The target is a cytoplasmic protein from an unclassified Streptomyces: MNSPLPGESGCELMERLAEDLRKSIKKTEKQAADLAHRIAVLEAQSPPDEQQIKALKQTLAVVEAKLEEERRALADLETVISENC

The starting antibody Fv, numbered sequentially along each chain: VH: QVQLVQSGAEVKKPGASVKVSCKASGYTITDHYMHWVRQAPGQGLEWIGEFLANLNIINYNEKFKSKATMTVDTSTNTAYMELSSLRSEDTAVYYCASDDEDSKGIYFAYWGQGTLVTVSS VL: DIQMTQSPSSLSASVGDRVTITCSASSSVKNTYWYQQKPGKAPKLLIYDTDSLQSGVPSRFSGSGSGTDYTFTISSLQPEDIATYYCQQINKLPWTFGQGTKVEIK

Computed backbone of the complex, before any changes:
């Protein structure tokens, strides 16, 4: 959604993109929390399923990297908005 | 408003299969856990399994691992559970249940109305 | 599997009575969750994380406990509270429910 809507200013576009990022960040945070909870549950089992735990931890690392990327993108966008709008 | 609407009652003979559907509205099914729960007549609740499609998390209760298969269809926002090799003890109401943002996959915030599957010879 | 054992299996009480249901886990759990099921209906979540009230649930419902021993309370029983109540754990796979407690009005 990087294209302006009809009648949308550059500042209005950037504000909409920032709001879209905030929504995506909330979704990514839920994904991380979901994975963290299931990993903790699996680690508490006797014996733990080490293969599934490893796979979920790899997925969590990818989700956490995505979250950091999204947070950085939002921070950069908010700076641009603050300086130009 | 999240709603889970399940397919209608089924009557099956032993050895057959059945596929129960759970259509979600008000959210995107692939972003949330979908749980399946059964309740035999006059009995309590028994967890069958969970599926979270976007994160490829699939866990079955071991009791049902060879009986039940969970899938989702993202284009119709619908979850499915197929029960194979039906026996009379598989007669039950089958529920789908889902988390929400606040539950974080922990508790079953929304429930379908249930689907009665009757297996009789 | 963690067994969740509810007590009593059934009870009968008068409108306005305080009703208490216990849920005992076969090993320690972090939280319990409580559901109400009316005849012919799906279960409805009432209490999450042991003592938190789900949105839209009347304040007469409450929960407490820790470790293996948990309690669900209806402070003043109402006619619409006739139902079966289930506790649940999600601490260790498979997720398990209590066997249920049927609540009736005298």
């Amino acid at each position: 959604m990087n294209s302006p809507l009809p009648g949308e200013s550059g500042c209005e576009l950037m504000e909409r993109l920032a709001e879209d990022l905030r929504k995506s960040i909330k979704k990514t945070e839920k994904q991380a929390a979901d994975l963290a909870h299931r990993i903790a549950v699996l680690e508490a089992q006797s014996p733990p399923d080490e293969q599934q735990i490893k796979a979920l931890k790899q997925t969590l690392a990818v989700v956490e990297a995505k979250l950091e990327e999204e947070r950085r993108a939002l921070a950069d966008l908010e700076t641009v908005i603050s300086e130009n709008c | 408003q999240v709603q889970l609407v399940q397919s209608g009652a089924e009557v099956k003979k032993p050895g057959a299969s059945v596929k129960v559907s759970c259509k979600a509205s008000g959210y995107t099914i692939t972003d949330h856990y979908m749980h399946w729960v059964r309740q035999a007549p006059g009995q309590g609740l028994e967890w069958i399994g969970e599926f979270l499609a976007n994160l490829n998390i699939i866990n079955y209760n071991e009791k049902f691992k060879s009986k039940a298969t969970m899938t989702v269809d993202t284009s119709t926002n619908t979850a499915y559970m197929e029960l194979s090799s039906l026996r009379s003890e598989d007669t039950a109401v089958y529920y789908c249940a889902s988390d929400d943002e606040d539950s974080k996959g922990i508790y079953f915030a929304y429930w379908g109305q249930g689907t009665l599957v009757t297996v009789s010879s | 599997d963690i067994q969740m054992t509810q007590s009593p299996s059934s009870l009968s009480a008068s409108v306005g009575d305080r009703v208490t249901i216990t849920c005992s886990a076969s090993s320690s759990v972090k939280n319990t969750y409580w559901y109400q099921q009316k005849p012919g209906k799906a279960p409805k979540l009432l209490i999450y994380d042991t003592d938190s009230l789900q949105s839209g649930v009347p304040s007469r419902f409450s929960g407490s406990g820790s470790g293996t021993d948990y309690t669900f309370t209806i402070s003043s029983l109402q006619p619409e509270d006739i139902a079966t109540y289930y506790c649940q754990q999600i601490n260790k796979l498979p997720w398990t429910f209590g066997q249920g407690t049927k609540v009736e009005i005298k």

All structures and binding outcomes here are computer predictions, not measurements.

Problem: The starting design has no reliable pose, so its contacts are unknown. What do heavy-chain Y33→H and light-chain L93→R do to it?

Solution: The mutant is predicted to bind more weakly. Its pose is also uncertain, so contacts cannot say why, and the starting design remains the parent sequence.

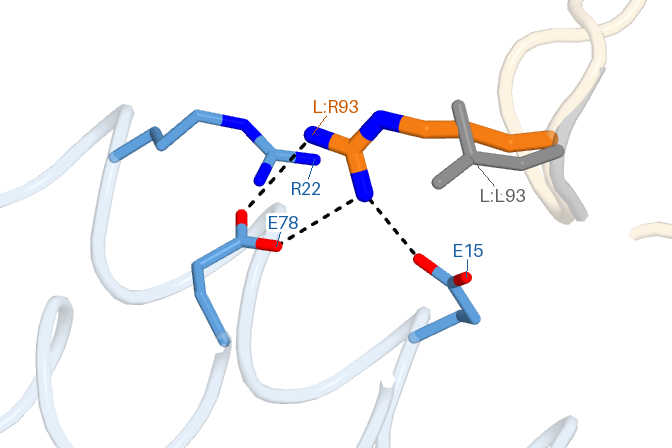
Light-chain L93→R near target E15, R22 and E78, with the old binder overlaid on the new pose (old side chain gray, new orange, target blue). Throughout, dashed lines are the polar contacts of just the one model drawn; the description keeps to bonds found in a majority of the models.

Problem: What if CDR-L3 takes an aromatic ring and a proline, through light-chain I90→Y and L93→P?

Solution: Weaker binding is predicted, still without a dependable pose. Both substitutions are dropped.

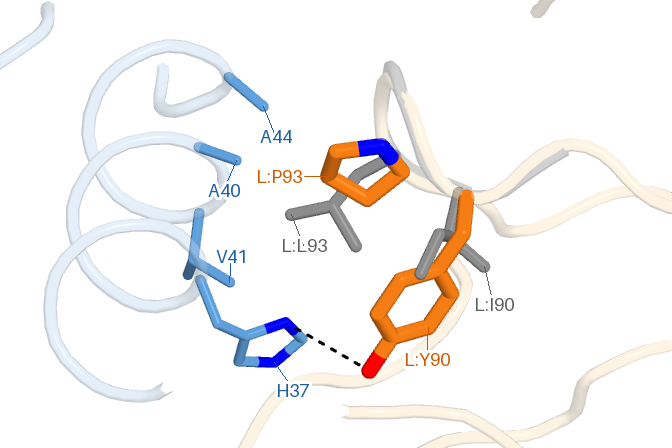
Light-chain L93→P and I90→Y near target H37, A40, V41 and A44, with the old binder overlaid on the new pose.

Problem: How does the parent sequence respond to heavy-chain Y33→R, I57→L and K104→F with light-chain N91→H?

Solution: This mutant is predicted to bind more weakly and is set aside. Its placement is too uncertain to interpret.

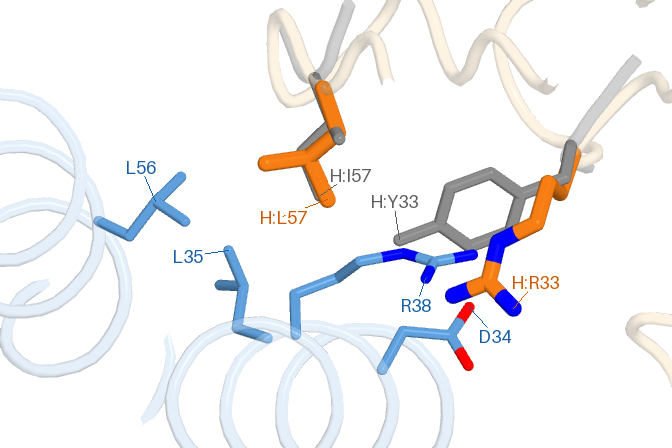
Heavy-chain Y33→R and I57→L beside target D34, L35, R38 and L56.

Problem: Heavy-chain Y33→F removes a hydroxyl, and heavy-chain D100→F trades a charge for a ring. What follows?

Solution: Predicted binding weakens, with no settled pose to explain it. The parent sequence stands.

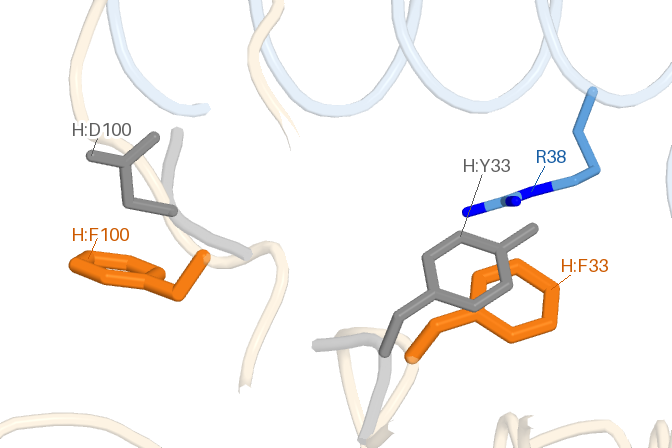
Heavy-chain Y33→F and D100→F near target R38, with the old binder overlaid on the new pose.

Problem: What about heavy-chain D31→Y in CDR-H1 together with I106→H in CDR-H3?

Solution: The mutant is expected to bind more weakly, and its pose is unresolved. Neither substitution is kept.

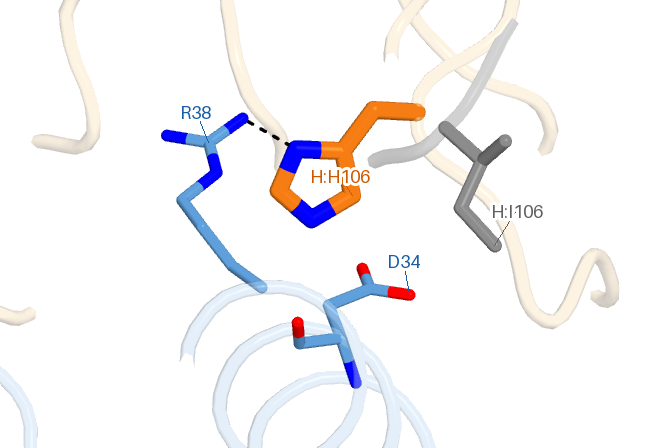
Heavy-chain I106→H near target D34 and R38, with the old binder overlaid on the new pose.

Problem: Heavy-chain H32→Y and light-chain L93→F enlarge side chains in CDR-H1 and CDR-L3. Which way does the prediction move?

Solution: This mutant is predicted to bind far more tightly and becomes the parent sequence. It takes a well-defined pose on the target's helices, with heavy-chain Y32 against target K27 and K30, and light-chain F93 against target R38, V41 and L42. Tyrosine plausibly suits the lysines' hydrocarbon stems, and phenylalanine the largely hydrophobic patch, though neither substitution can be credited alone.

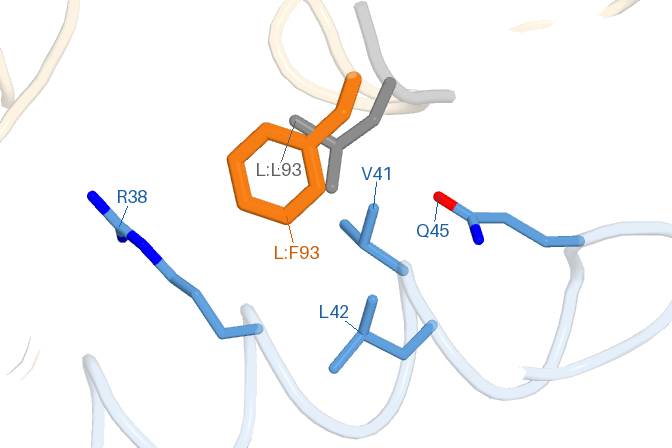
Light-chain L93→F beside target R38, V41, L42 and Q45.

Problem: In CDR-H3, heavy-chain D102 forms a salt bridge with target K26, and heavy-chain Y107 rests on target H37. What comes of D102→L and Y107→I?

Solution: Much weaker binding is predicted, and the pair is discarded. The pose becomes unreliable, perhaps because leucine cannot pair with a charge and isoleucine offers histidine no flat ring.

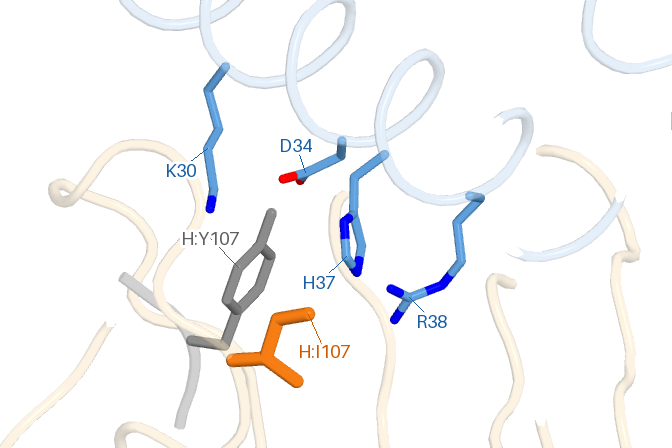
Heavy-chain Y107→I beside target K30, D34, H37 and R38.

Problem: Heavy-chain D31 forms a salt bridge with target K27, and heavy-chain Y33 lies on target D34 and R38. Heavy-chain L55 meets target T59, while heavy-chain D100 grazes target K30. What happens with D31→S, Y33→D, L55→D and D100→N?

Solution: The mutant is predicted to bind far more weakly and is not kept. No clear pose survives. Losing a salt bridge and putting charges at packing positions could both contribute, but the effects cannot be separated.

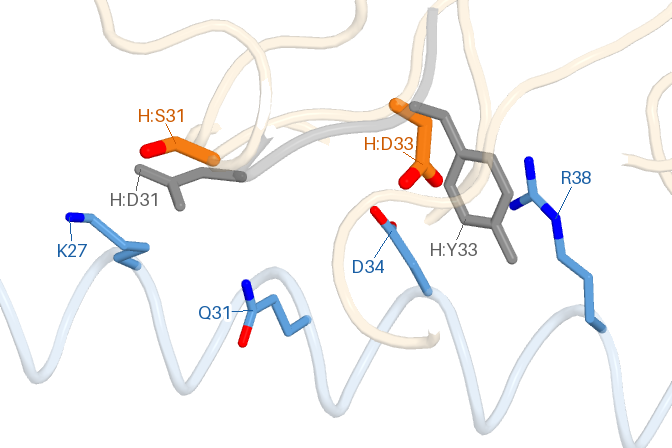
Heavy-chain Y33→D and D31→S near target K27, Q31, D34 and R38, with the mutant overlaid on the earlier pose.

Problem: Heavy-chain D31 pairs with target K27, and heavy-chain E50, in CDR-H2, with target R38. How do D31→E and E50→V fare?

Solution: Predicted binding falls sharply, so the parent sequence stays. The mutant cannot be placed with confidence. Valine has no charge to offer the arginine, which is a likely cost, although the longer acid at heavy-chain 31 may also fit poorly.

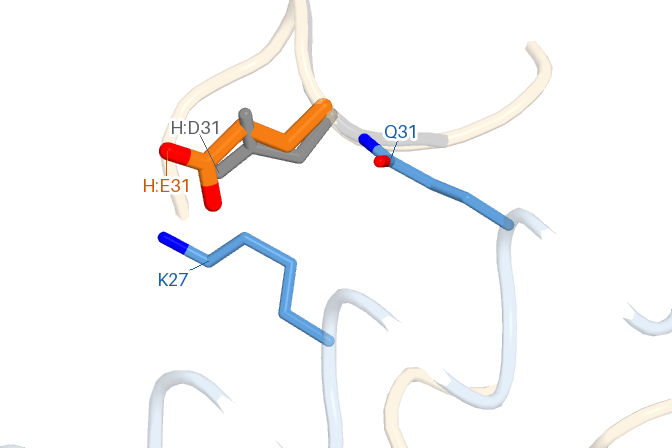
Heavy-chain D31→E near target K27 and Q31, with the mutant overlaid on the earlier pose.

Problem: Heavy-chain Y32 lies along target K27 and K30, and light-chain F93 covers target R38, V41 and L42. What do Y32→N and F93→L bring?

Solution: The mutant is predicted to bind much more weakly and is dropped. Heavy-chain N32 only brushes target K30, and light-chain L93 skims target V41, L42 and Q45. Heavy-chain D100 gains a backbone hydrogen bond to target K30, but heavy-chain D99 loses its salt bridge there, and packing on target K26 and K27 is lost. The larger rings probably help seat neighbouring residues too.

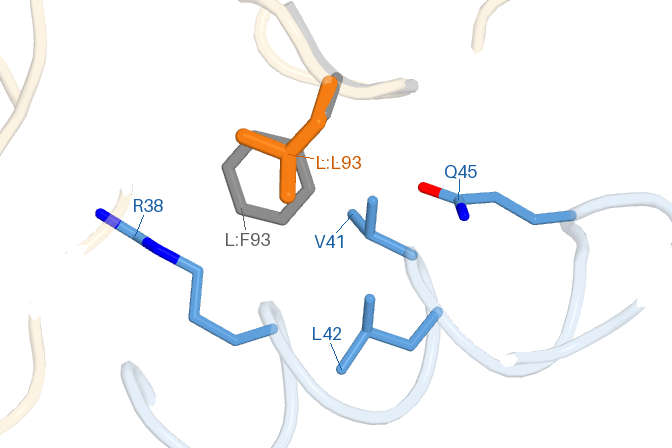
Light-chain F93→L beside target R38, V41, L42 and Q45.

Problem: Heavy-chain I29 makes no lasting target contact, while heavy-chain I57 sits against target L56. What is the effect of I29→L and I57→V?

Solution: Tighter binding is predicted, making this the parent sequence. Heavy-chain L29 stays out of steady contact, and heavy-chain V57 still meets target L56. Heavy-chain Y107 gains a hydrogen bond to target H37, while heavy-chain N59 loses one to target Q52 and heavy-chain E101 stops packing against target K26. The loops may settle differently, but these contacts do not clearly explain the gain.

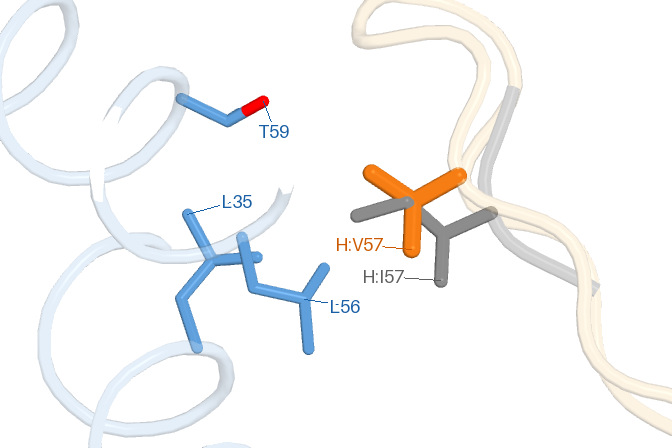
Heavy-chain I57→V beside target L35, L56 and T59.

Problem: Heavy-chain T30 has no stable target contact. Light-chain I90 meets target H37 through packing and a backbone hydrogen bond, and light-chain N91 and K92 just reach target V41. What about heavy-chain T30→A with light-chain I90→L, N91→D and K92→Y?

Solution: The mutant is predicted to bind more tightly, and all four substitutions enter the parent sequence. Light-chain L90 keeps only the hydrogen bond, light-chain D91 still grazes target V41, and light-chain Y92 lightly touches target V41, A44 and Q45. Heavy-chain L55 and E101 gain packing on target Q31 and K26, respectively. A better overall fit may be responsible, but no substitution is isolated.

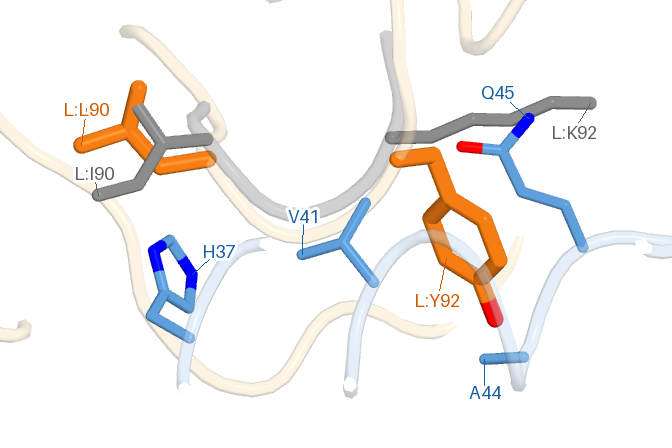
Light-chain I90→L and K92→Y beside target H37, V41, A44 and Q45.

Problem: Heavy-chain L55 nestles among target Q31, T59 and V63, and heavy-chain D102 pairs with target K26. How do L55→I and D102→N change things?

Solution: Binding is predicted to weaken, and neither is retained. Heavy-chain I55 packs against target L35 and T59, and heavy-chain N102 makes a hydrogen bond in place of the salt bridge. Heavy-chain V57 also reaches target L35, but packing on target K27 and K30 thins. The altered branching, the missing charge, or both may be responsible.

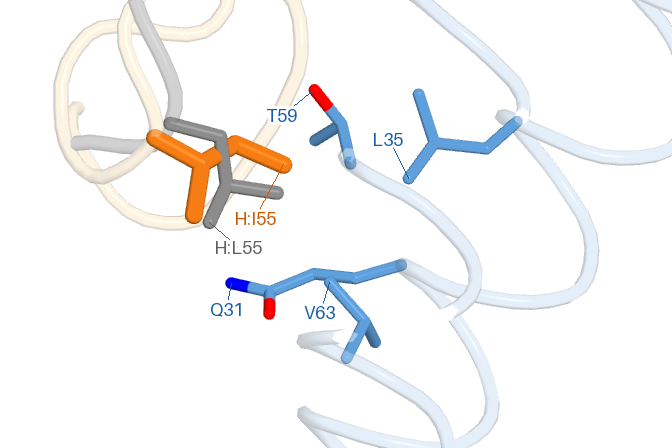
Heavy-chain L55→I beside target Q31, L35, T59 and V63.

Problem: Heavy-chain Y32 contacts target K27 and K30, heavy-chain D99 pairs with target K30 near the like-charged target D34, and heavy-chain Y107 holds target H37. Light-chain F93 covers target R38, V41 and L42. What results from Y32→P, D99→G, Y107→N and F93→L?

Solution: Far weaker binding is predicted, leaving the parent sequence unchanged. There is no trustworthy pose. Losing the aromatic rings and a salt bridge probably outweighs any relief of repulsion from target D34, and proline and glycine may disturb the loops.

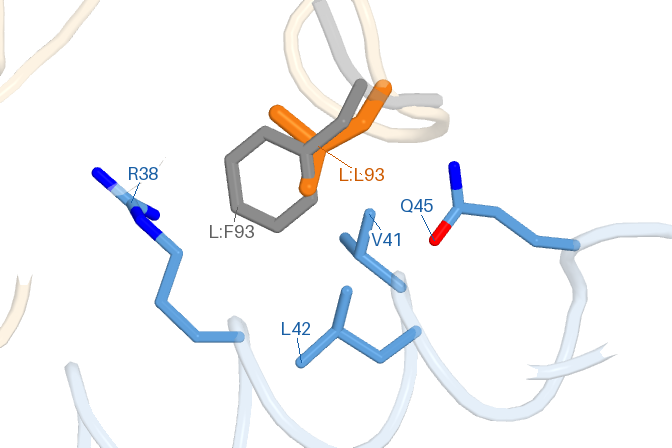
Light-chain F93→L beside target R38, V41, L42 and Q45.

Problem: Heavy-chain E50 forms a salt bridge with target R38, and light-chain L90 a backbone hydrogen bond with target H37. Where do E50→D and L90→M lead?

Solution: The mutant is predicted to bind more weakly and is set aside. Both interactions persist, and contacts appear with target L35, R38 and A44. However, heavy-chain D31 loses its hydrogen bond to target Q31, and heavy-chain Y32 and L55 lose packing on target K27 and V63, respectively. The shorter acid might shift the binder, though methionine could also contribute.

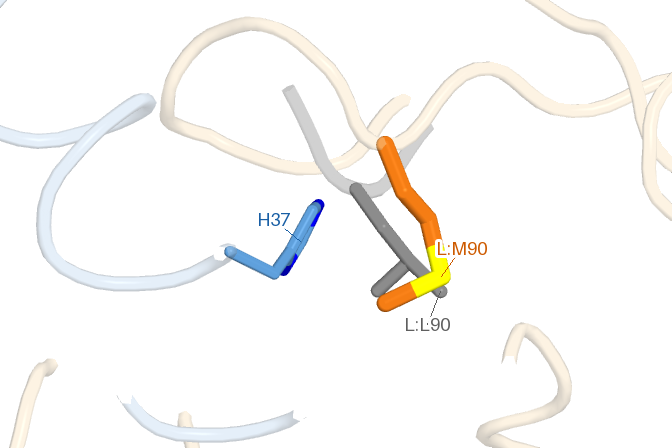
Light-chain L90→M beside target H37.

The best design carries heavy-chain I29→L, T30→A, H32→Y and I57→V with light-chain I90→L, N91→D, K92→Y and L93→F. It has a confident pose and is predicted to bind far more tightly than the start: VH: QVQLVQSGAEVKKPGASVKVSCKASGYTLADYYMHWVRQAPGQGLEWIGEFLANLNVINYNEKFKSKATMTVDTSTNTAYMELSSLRSEDTAVYYCASDDEDSKGIYFAYWGQGTLVTVSS VL: DIQMTQSPSSLSASVGDRVTITCSASSSVKNTYWYQQKPGKAPKLLIYDTDSLQSGVPSRFSGSGSGTDYTFTISSLQPEDIATYYCQQLDYFPWTFGQGTKVEIK

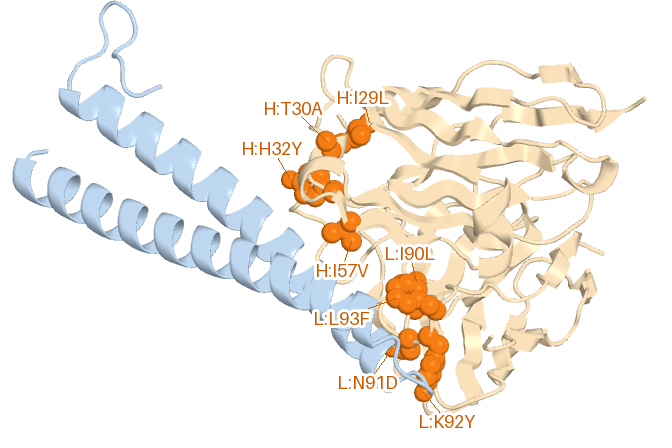
The final complex, with the target pale blue, the binder pale orange and side chains that differ from the start as orange spheres.

What, then, does this target want? The predictions favor aromatic rings along its helical face: heavy-chain Y32 on target K27 and K30, heavy-chain Y33 on target D34 and R38, heavy-chain Y107 on target H37, and light-chain F93 and W95 around target R38 and V41. They also favor acids facing its positive charges, with heavy-chain D102, D31, D99 and E50 paired to target K26, K27, K30 and R38, respectively. Aliphatic heavy-chain L55 and V57 cover the patch around target L56, T59 and V63, while backbone hydrogen bonds link heavy-chain S103 and I106 to target K30 and light-chain L90 to target H37.

The predictions disfavor mutants that shrink those rings, neutralize those acids or put charges at the packing positions. Even conservative substitutions at heavy-chain 31, 50 and 55 appear in mutants with weaker predicted binding. Because every mutant combines substitutions, the overall pattern is better supported than the choice at any single position.